Biochemist: A phenylalanine is the only aromatic residue in this site on the tail assembly chaperone, our target.

The target sequence is MSNPEADELAQQLVTQATSEGRTVLVVGKGAHCTDLFDRIVAIDELPQRRSRSRRYIQYANGAEIHFRPATPDVARGFLSCDTLCILAPITEAARASAEPTLSNTDEPMILSTFAYAPEEED

The starting minibinder is QRVVPERQDEPDEVVQITLYEGAAGGLFLRAQARIRTGAPGEPRRRRVYAVSREVEEAAIERTAEELDRFVEERLPEIAAQ

This is the structural model for those sequences.
């Protein structure tokens, strides 16, 4: 994935949260989650609460973007999301554990990347 | 018990390709499909599966074919939950 692709993904998630009121769960390698978090914060001009240490961003409309490492227990303690954003590649076990977080929403979406690797370019 | 089912006459697992301009500029292709998922014995639900890639104008057709294949290859795995 190029840096413009990662920036566009960040913009799509902000738009879903702020304009559509969708809560998002981002699942991927820890470094990839951190990279996307930083891109989202860089474009956000709306009042929000954010915590890099707690891996979430909250917007004024109550929508949230959460970031969790892609492990088999990724959904532990997580209520629900409207969009599951997958920073590919992840294991099948992590995917299967994360997908039930979409069970309590009217318009569930899985938004995946081809391969999240924005820092491979010099 | 009240469940509002999706229309069954809409095709599932048909990949739609959309060309669009990104918020900060640039051209992107989105490949998107609706997928029926669900545990055995439970009502199946439709989910949207989507992936996007940046594209240069000269590569639109080739990239659209790559995205279509990428999504099509993954539909059975996602649907087989």
């Amino acid at each position: 994935m190029s840096n413009p692709e990662a920036d566009e993904l960040a913009q799509q998630l902000v738009t879903q949260a702020t304009s559509e009121g969708r809560t998002v769960l981002v699942v991927g390698k820890g470094a990839h989650c951190t990279d996307l978090f930083d891109r989202i914060v860089a474009i956000d001009e709306l009042p929000q609460r954010r915590s890099r240490s707690r891996r979430y961003i909250q917007y004024a409309n109550g929508a949230e973007i959460h970031f969790r490492p892609a492990t088999p227990d990724v959904a532990r303690g997580f209520l629900s999301c409207d969009t599951l954003c997958i920073l590919a590649p992840i294991t099948e076990a992590a995917r299967a554990s994360a997908e039930p977080t979409l069970s309590n929403t009217d318009e569930p979406m899985i938004l995946s990347t081809f391969a999240y690797a924005p820092e491979e370019e010099d | 018990q009240r469940v509002v089912p999706e229309r069954q006459d809409e095709p599932d697992e048909v990949v739609q390709i959309t060309l669009y301009e990104g918020a900060a500029g640039g051209l992107f292709l989105r490949a998107q499909a609706r997928i029926r998922t669900g545990a055995p014995g439970e009502p199946r639900r439709r989910r949207v599966y989507a992936v996007s890639r940046e594209v240069e104008e000269a590569a639109i057709e080739r990239t659209a074919e790559e995205l279509d294949r990428f999504v099509e290859e993954r539909l059975p795995e996602i649907a087989a939950q």

How do they meet?

Structural biologist: All structures and binding outcomes here are computed, not measured. The binder's third strand pairs with a target strand, V48 and A50 forming backbone hydrogen bonds with target P108, I110 and S112. Binder R53 and F70 touch that phenylalanine, F114, while binder Y20, A23, F28 and E54 meet the target's N-terminal helix.

Biochemist: Is binding lower or higher after the binder swaps R45Y/R53E?

Structural biologist: Lower, in the prediction. On the third strand, R45 hydrogen-bonds to the backbone of target S103, and R53 rests against target F114. This candidate cannot be placed reliably. Losing two positive charges and adding a negative one may suit this acidic target poorly, but neither swap can be singled out.

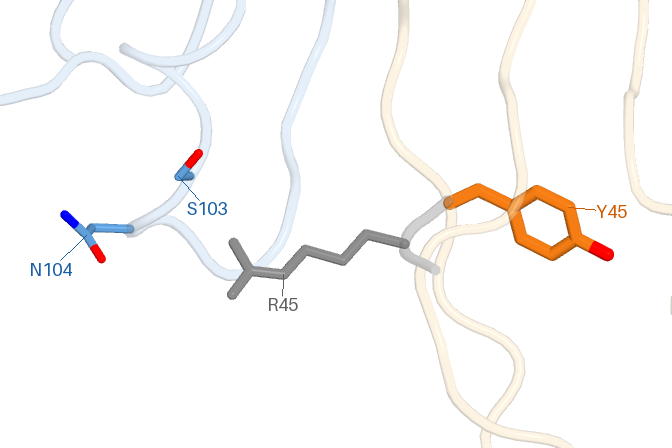
R45Y laid onto the earlier pose near target S103 and N104, with the old side chain gray, the new one orange and target residues blue. Here and below, any dashes link polar atoms that lie close in one sampled model; the text follows the consensus of the predictions, so the two can differ.

Biochemist: Does E54A strengthen binding?

Structural biologist: Yes, predicted binding strengthens, making this the baseline. On the third strand, E54 hydrogen-bonds to target S2 and touches P4 and E5. Alanine gives up the S2 bond but keeps a backbone bond to E5. Binder F28 gains contact with target P4, while binder Q81 loses its bond to target E99. Removing a negative charge beside target E5 probably relieves repulsion.

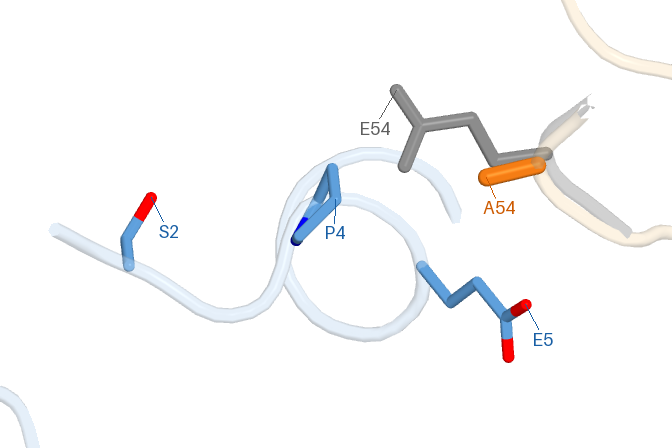
E54A beside target S2, P4 and E5.

Biochemist: Is F28A/V48L better, worse or the same as the baseline?

Structural biologist: Far worse, as modelled. F28, on the second strand, covers target P4, E5 and E8, while V48 pairs with the target strand and touches its M109. No dependable pose emerges. Removing the ring, replacing a strand-favoring valine, or both could be responsible.

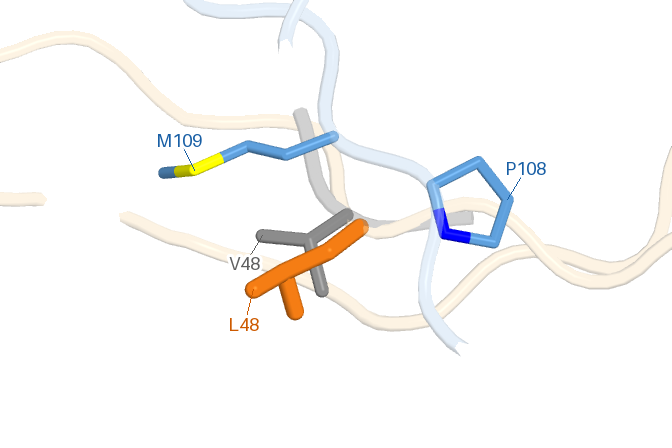
V48L beside target P108 and M109.

Biochemist: Does F28H/Q81K sacrifice binding strength?

Structural biologist: Yes, predicted strength falls, and the placement becomes uncertain. Histidine puts a smaller, more polar ring where F28 meets the target helix, and lysine replaces the binder's terminal glutamine, which touches target E99. Both candidates lacking F28 lose ground, though each carries a second swap.

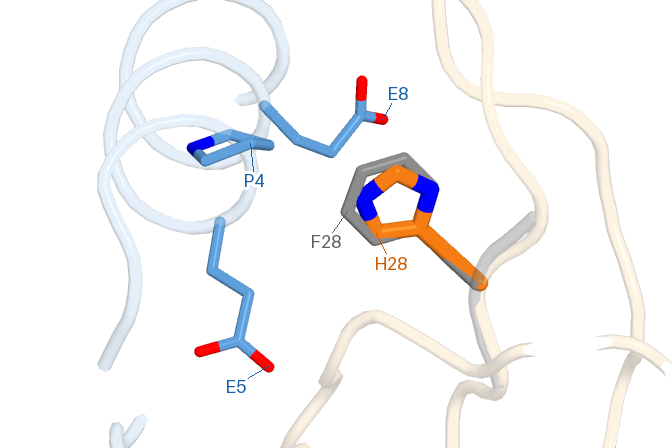
F28H beside target P4, E5 and E8.

Biochemist: How does G22E fare against the baseline?

Structural biologist: It fares far worse in the prediction, with no settled pose. G22, on the first strand, only grazes target E8. Glutamate plausibly crowds that spot and brings two negative charges together.

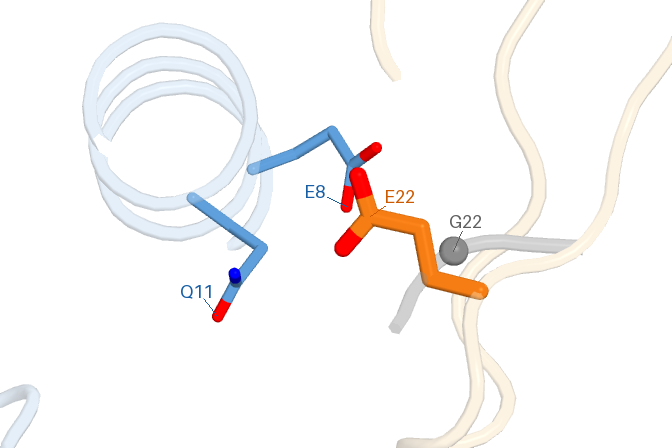
G22E laid onto the earlier pose near target E8 and Q11.

Biochemist: Is binding lower or higher after A54R?

Structural biologist: Neither; computed binding is essentially the same, so alanine stays. Arginine keeps the backbone bond and packing with target E5 and also touches P4. Since small and large side chains both serve, the earlier gain probably comes from removing the acid.

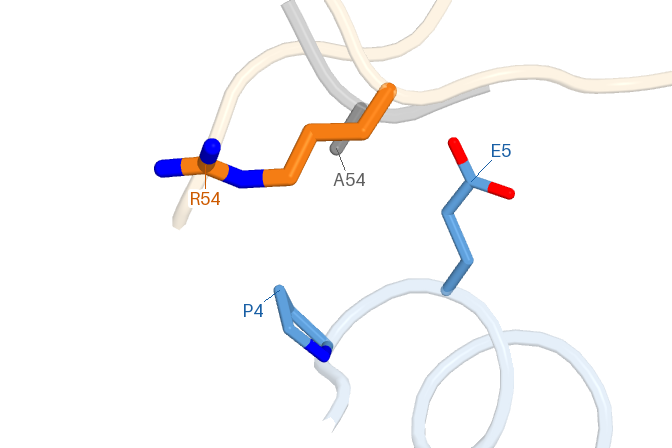
A54R beside target P4 and E5.

Biochemist: Does Y20R strengthen binding?

Structural biologist: No, predicted binding gets much weaker. Y20, on the first strand, lies against target E8 and hydrogen-bonds to Q12. With arginine, the binder has no reliable position. A complementary charge apparently cannot replace the fit of tyrosine's ring and hydroxyl.

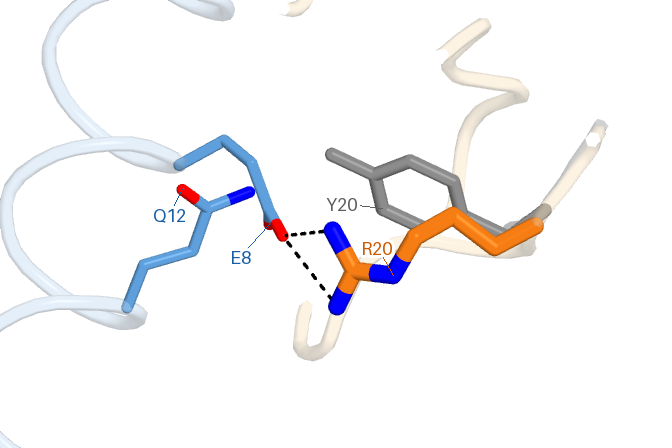
Y20R beside target E8 and Q12.

Biochemist: Is the S52I candidate better, worse or the same?

Structural biologist: Far better by prediction, and it becomes the baseline. S52, on the third strand, hardly reaches target Q12 and S112. Isoleucine packs against target L9 and forms a backbone hydrogen bond with S112. Its branched, nonpolar side chain likely both covers the leucine and steadies the strand. Binder L67 also gains contact with target F114, and binder R45 with target N104, although losses include the salt bridge from binder R47 to target E99.

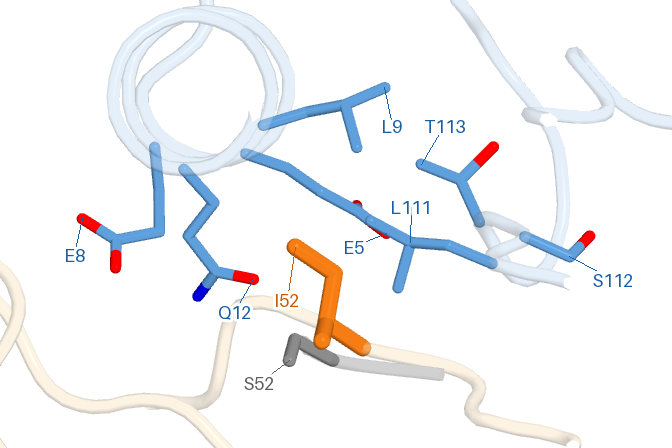
S52I among target residues including L9, Q12 and S112.

Biochemist: Does R47L/R53Q sacrifice strength?

Structural biologist: No, modelled strength improves, and both swaps enter the baseline. Binder position 47 shifts from target L102 and P108 to P108 and I110, a nonpolar patch suited to leucine. Q53 keeps arginine's packing against target E5 and F114 and adds a hydrogen bond to E5. Binder R45 also trades its bond to the target backbone at N104 for bonds at L102 and T105. Either swap could supply the gain.

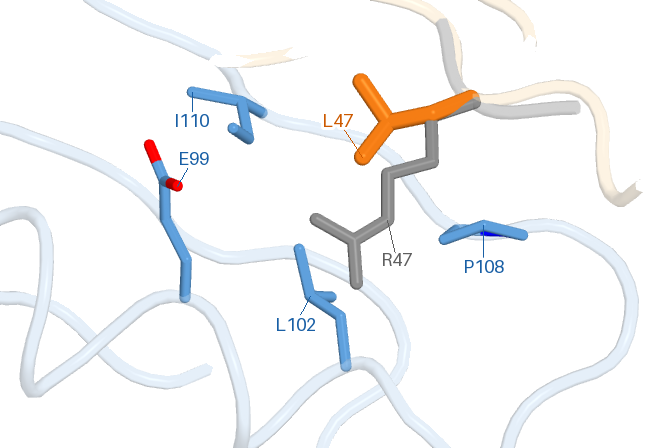
R47L near target E99, L102, P108 and I110.

Biochemist: How does R74A fare?

Structural biologist: About equally in the prediction, so the baseline stands. Neither residue at this helix position touches the target steadily, and the loss of contact between binder I78 and target I110 has no evident cost.

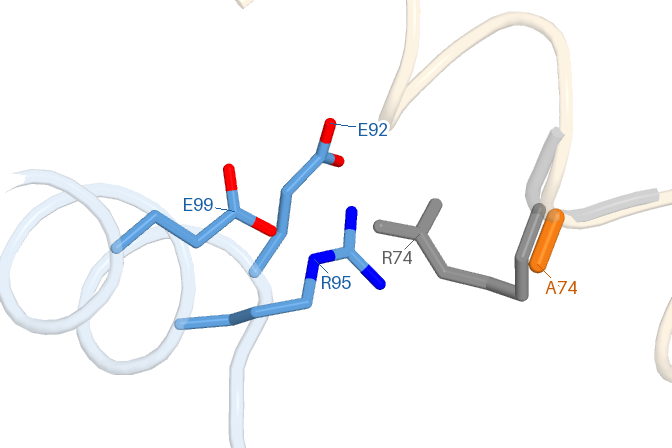
R74A with target E92, R95 and E99.

Biochemist: Is binding lower or higher after Y20W?

Structural biologist: Much lower, as computed. Tryptophan touches target E8 and Q12, hydrogen-bonding to E8 where tyrosine bonds to Q12. Meanwhile, binder A23 loses its backbone bond to target E8 and its contact with Q11. The larger ring may displace that neighboring loop.

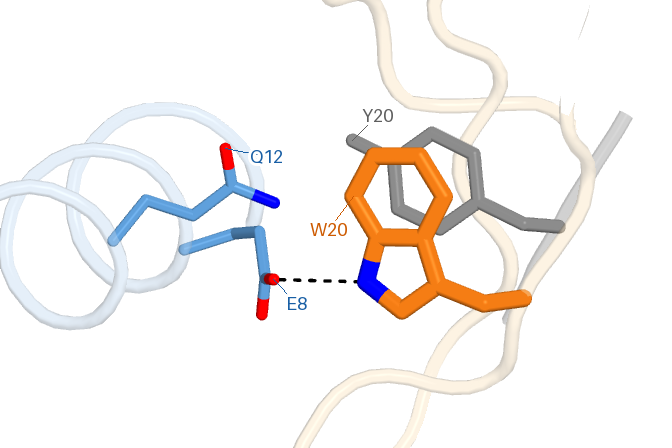
Y20W beside target E8 and Q12.

Biochemist: Does V51H/A54R strengthen binding?

Structural biologist: No, it is predicted to get much weaker. On the third strand, H51 keeps valine's contacts with target S112, T113 and F114 and adds hydrogen bonds, while R54 matches alanine's contacts. However, binder I52 loses target E8, and binder Q53 loses target E5. Because A54R alone is neutral on an earlier baseline, histidine is the likelier cause, perhaps by unsettling its neighbors.

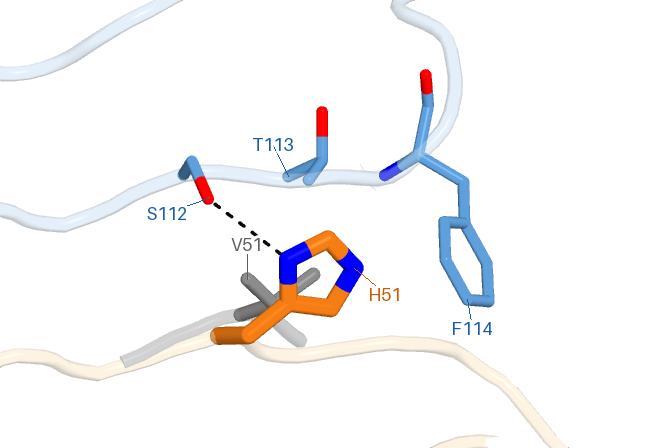
V51H beside target S112, T113 and F114.

Biochemist: Is F70I better, worse or the same?

Structural biologist: About the same in the model, so F70 stays. Either side chain reaches from the binder helix to target F114, suggesting that nonpolar bulk suffices here. Binder Q81 gains a bond to target E99, while binder Q53 loses packing against target E5.

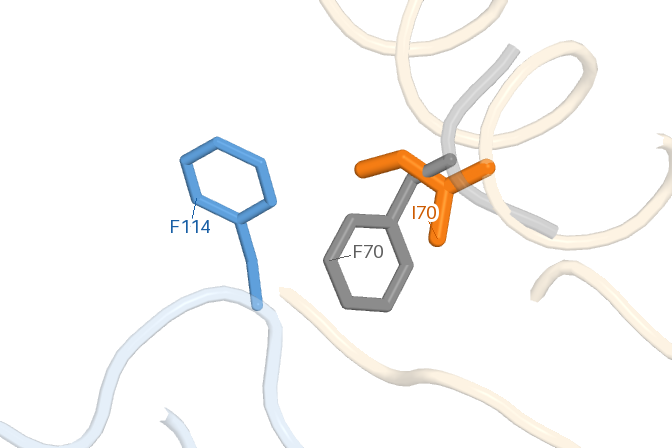
F70I beside target F114.

Biochemist: Does L67Q sacrifice strength?

Structural biologist: Yes, a great deal of predicted strength is lost. L67, also on the helix, rests against target F114, and the glutamine candidate has no trustworthy pose. A polar amide is probably a poor partner for that ring, and may also disturb the binder's own packing.

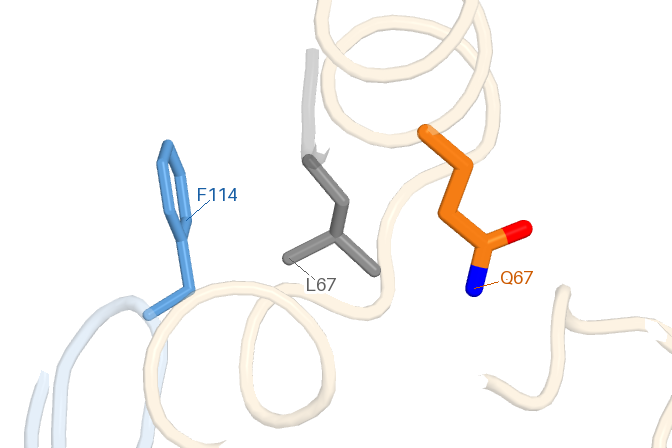
L67Q laid onto the earlier pose near target F114.

Biochemist: How does L47H compare with the baseline?

Structural biologist: It is expected to fare far worse. Leucine touches target P108 and I110, whereas histidine retains only P108. The polar ring seems unable to cover this nonpolar patch as well.

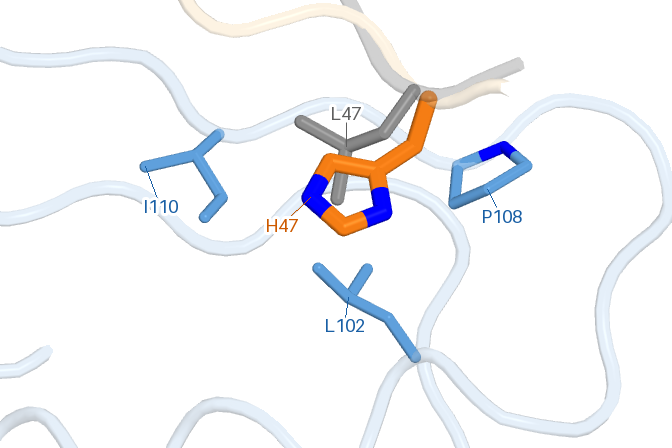
L47H near target L102, P108 and I110.

Biochemist: Is binding lower or higher after Y49Q?

Structural biologist: Much lower, by prediction. Y49, on the third strand, lies against target I110, and glutamine leaves the complex poorly defined. This again suggests that I110 needs a broad nonpolar surface against it.

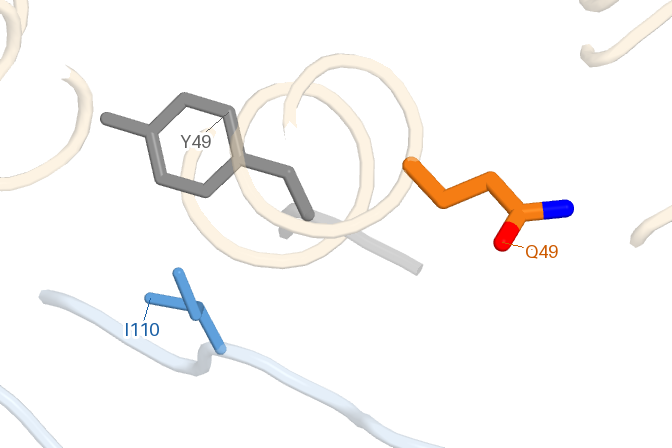
Y49Q laid onto the earlier pose near target I110.

Biochemist: Does L47M/V51E strengthen binding?

Structural biologist: No, modelled binding weakens. Methionine keeps leucine's contacts with target P108 and I110. E51 hydrogen-bonds to target S112 and the F114 backbone but loses valine's packing against F114, and binder Q53 again loses target E5. The resemblance to the V51H candidate hints that polarity at 51 is costly, though neither swap is isolated.

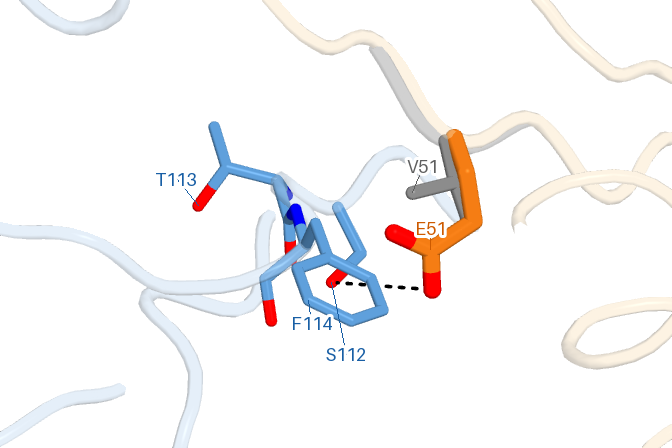
V51E beside target S112, T113 and F114.

Biochemist: Is R30Y better, worse or the same?

Structural biologist: Far worse, as predicted. R30, on the second strand, hydrogen-bonds to target Q12, while tyrosine merely brushes target M109 and L111. Binder I52 also moves from target E8 and L9 to Q12, and binder V51 loses target S112. Arginine's bond may help keep the sheet seated against the target helix.

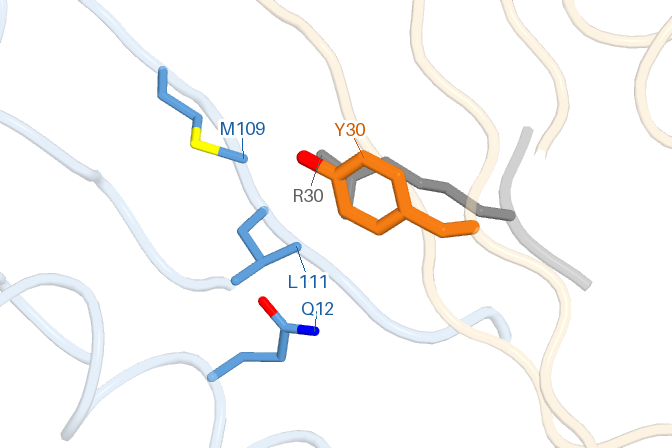
R30Y near target Q12, M109 and L111.

Biochemist: Does R46I sacrifice strength?

Structural biologist: No, computed strength is preserved, and the baseline is unchanged. Although on the third strand, both side chains only skim target P108, which probably explains the indifference.

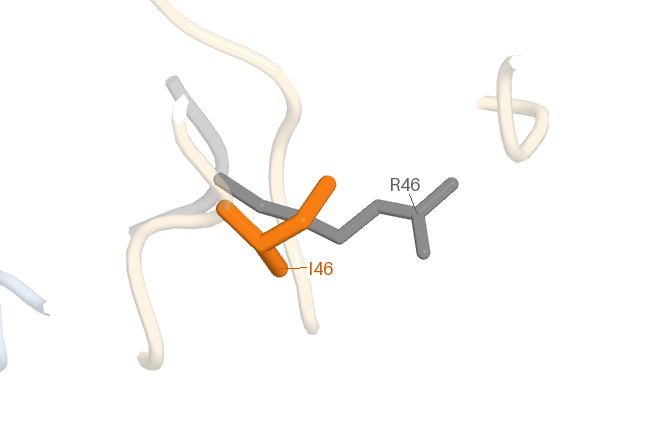
R46I, with no target residue close enough to be drawn.

Biochemist: Which design is best overall?

Structural biologist: The one carrying R47L/S52I/R53Q/E54A, which has a confidently modelled interface and is predicted to bind far better than the start.

Its sequence is QRVVPERQDEPDEVVQITLYEGAAGGLFLRAQARIRTGAPGEPRRRLVYAVIQAVEEAAIERTAEELDRFVEERLPEIAAQ

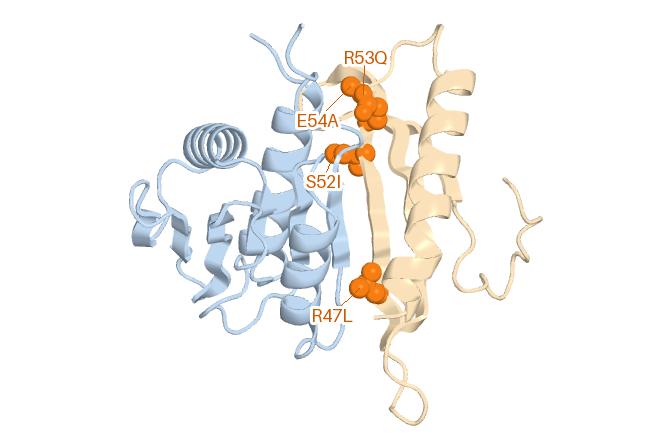
The final complex, with the target pale blue, the binder pale orange and the R47L/S52I/R53Q/E54A side chains as orange spheres.

Biochemist: What does this target want from a binder?

Structural biologist: The predictions favor a strand that pairs with the target backbone through binder positions 48, 50 and 52, surrounded by nonpolar contacts. Binder I52 covers target L9, binder L47 and Y49 cover target I110, and binder V51, L67 and either phenylalanine or isoleucine at 70 meet target F114.

Along the target's N-terminal helix, they favor binder Y20 and R30 bonding to target Q12, glycine at binder position 22, and alanine or arginine at 54. Binder F28, R45 and Q53 also make interface contacts, though their separate contributions are unresolved, while binder positions 46 and 74 tolerate the swaps tried.

They disfavor acids beside target E5 and E8, tryptophan or arginine at binder position 20, and polar replacements against target I110 and F114. Extra hydrogen bonds do not assure better predicted binding when neighboring contacts are lost.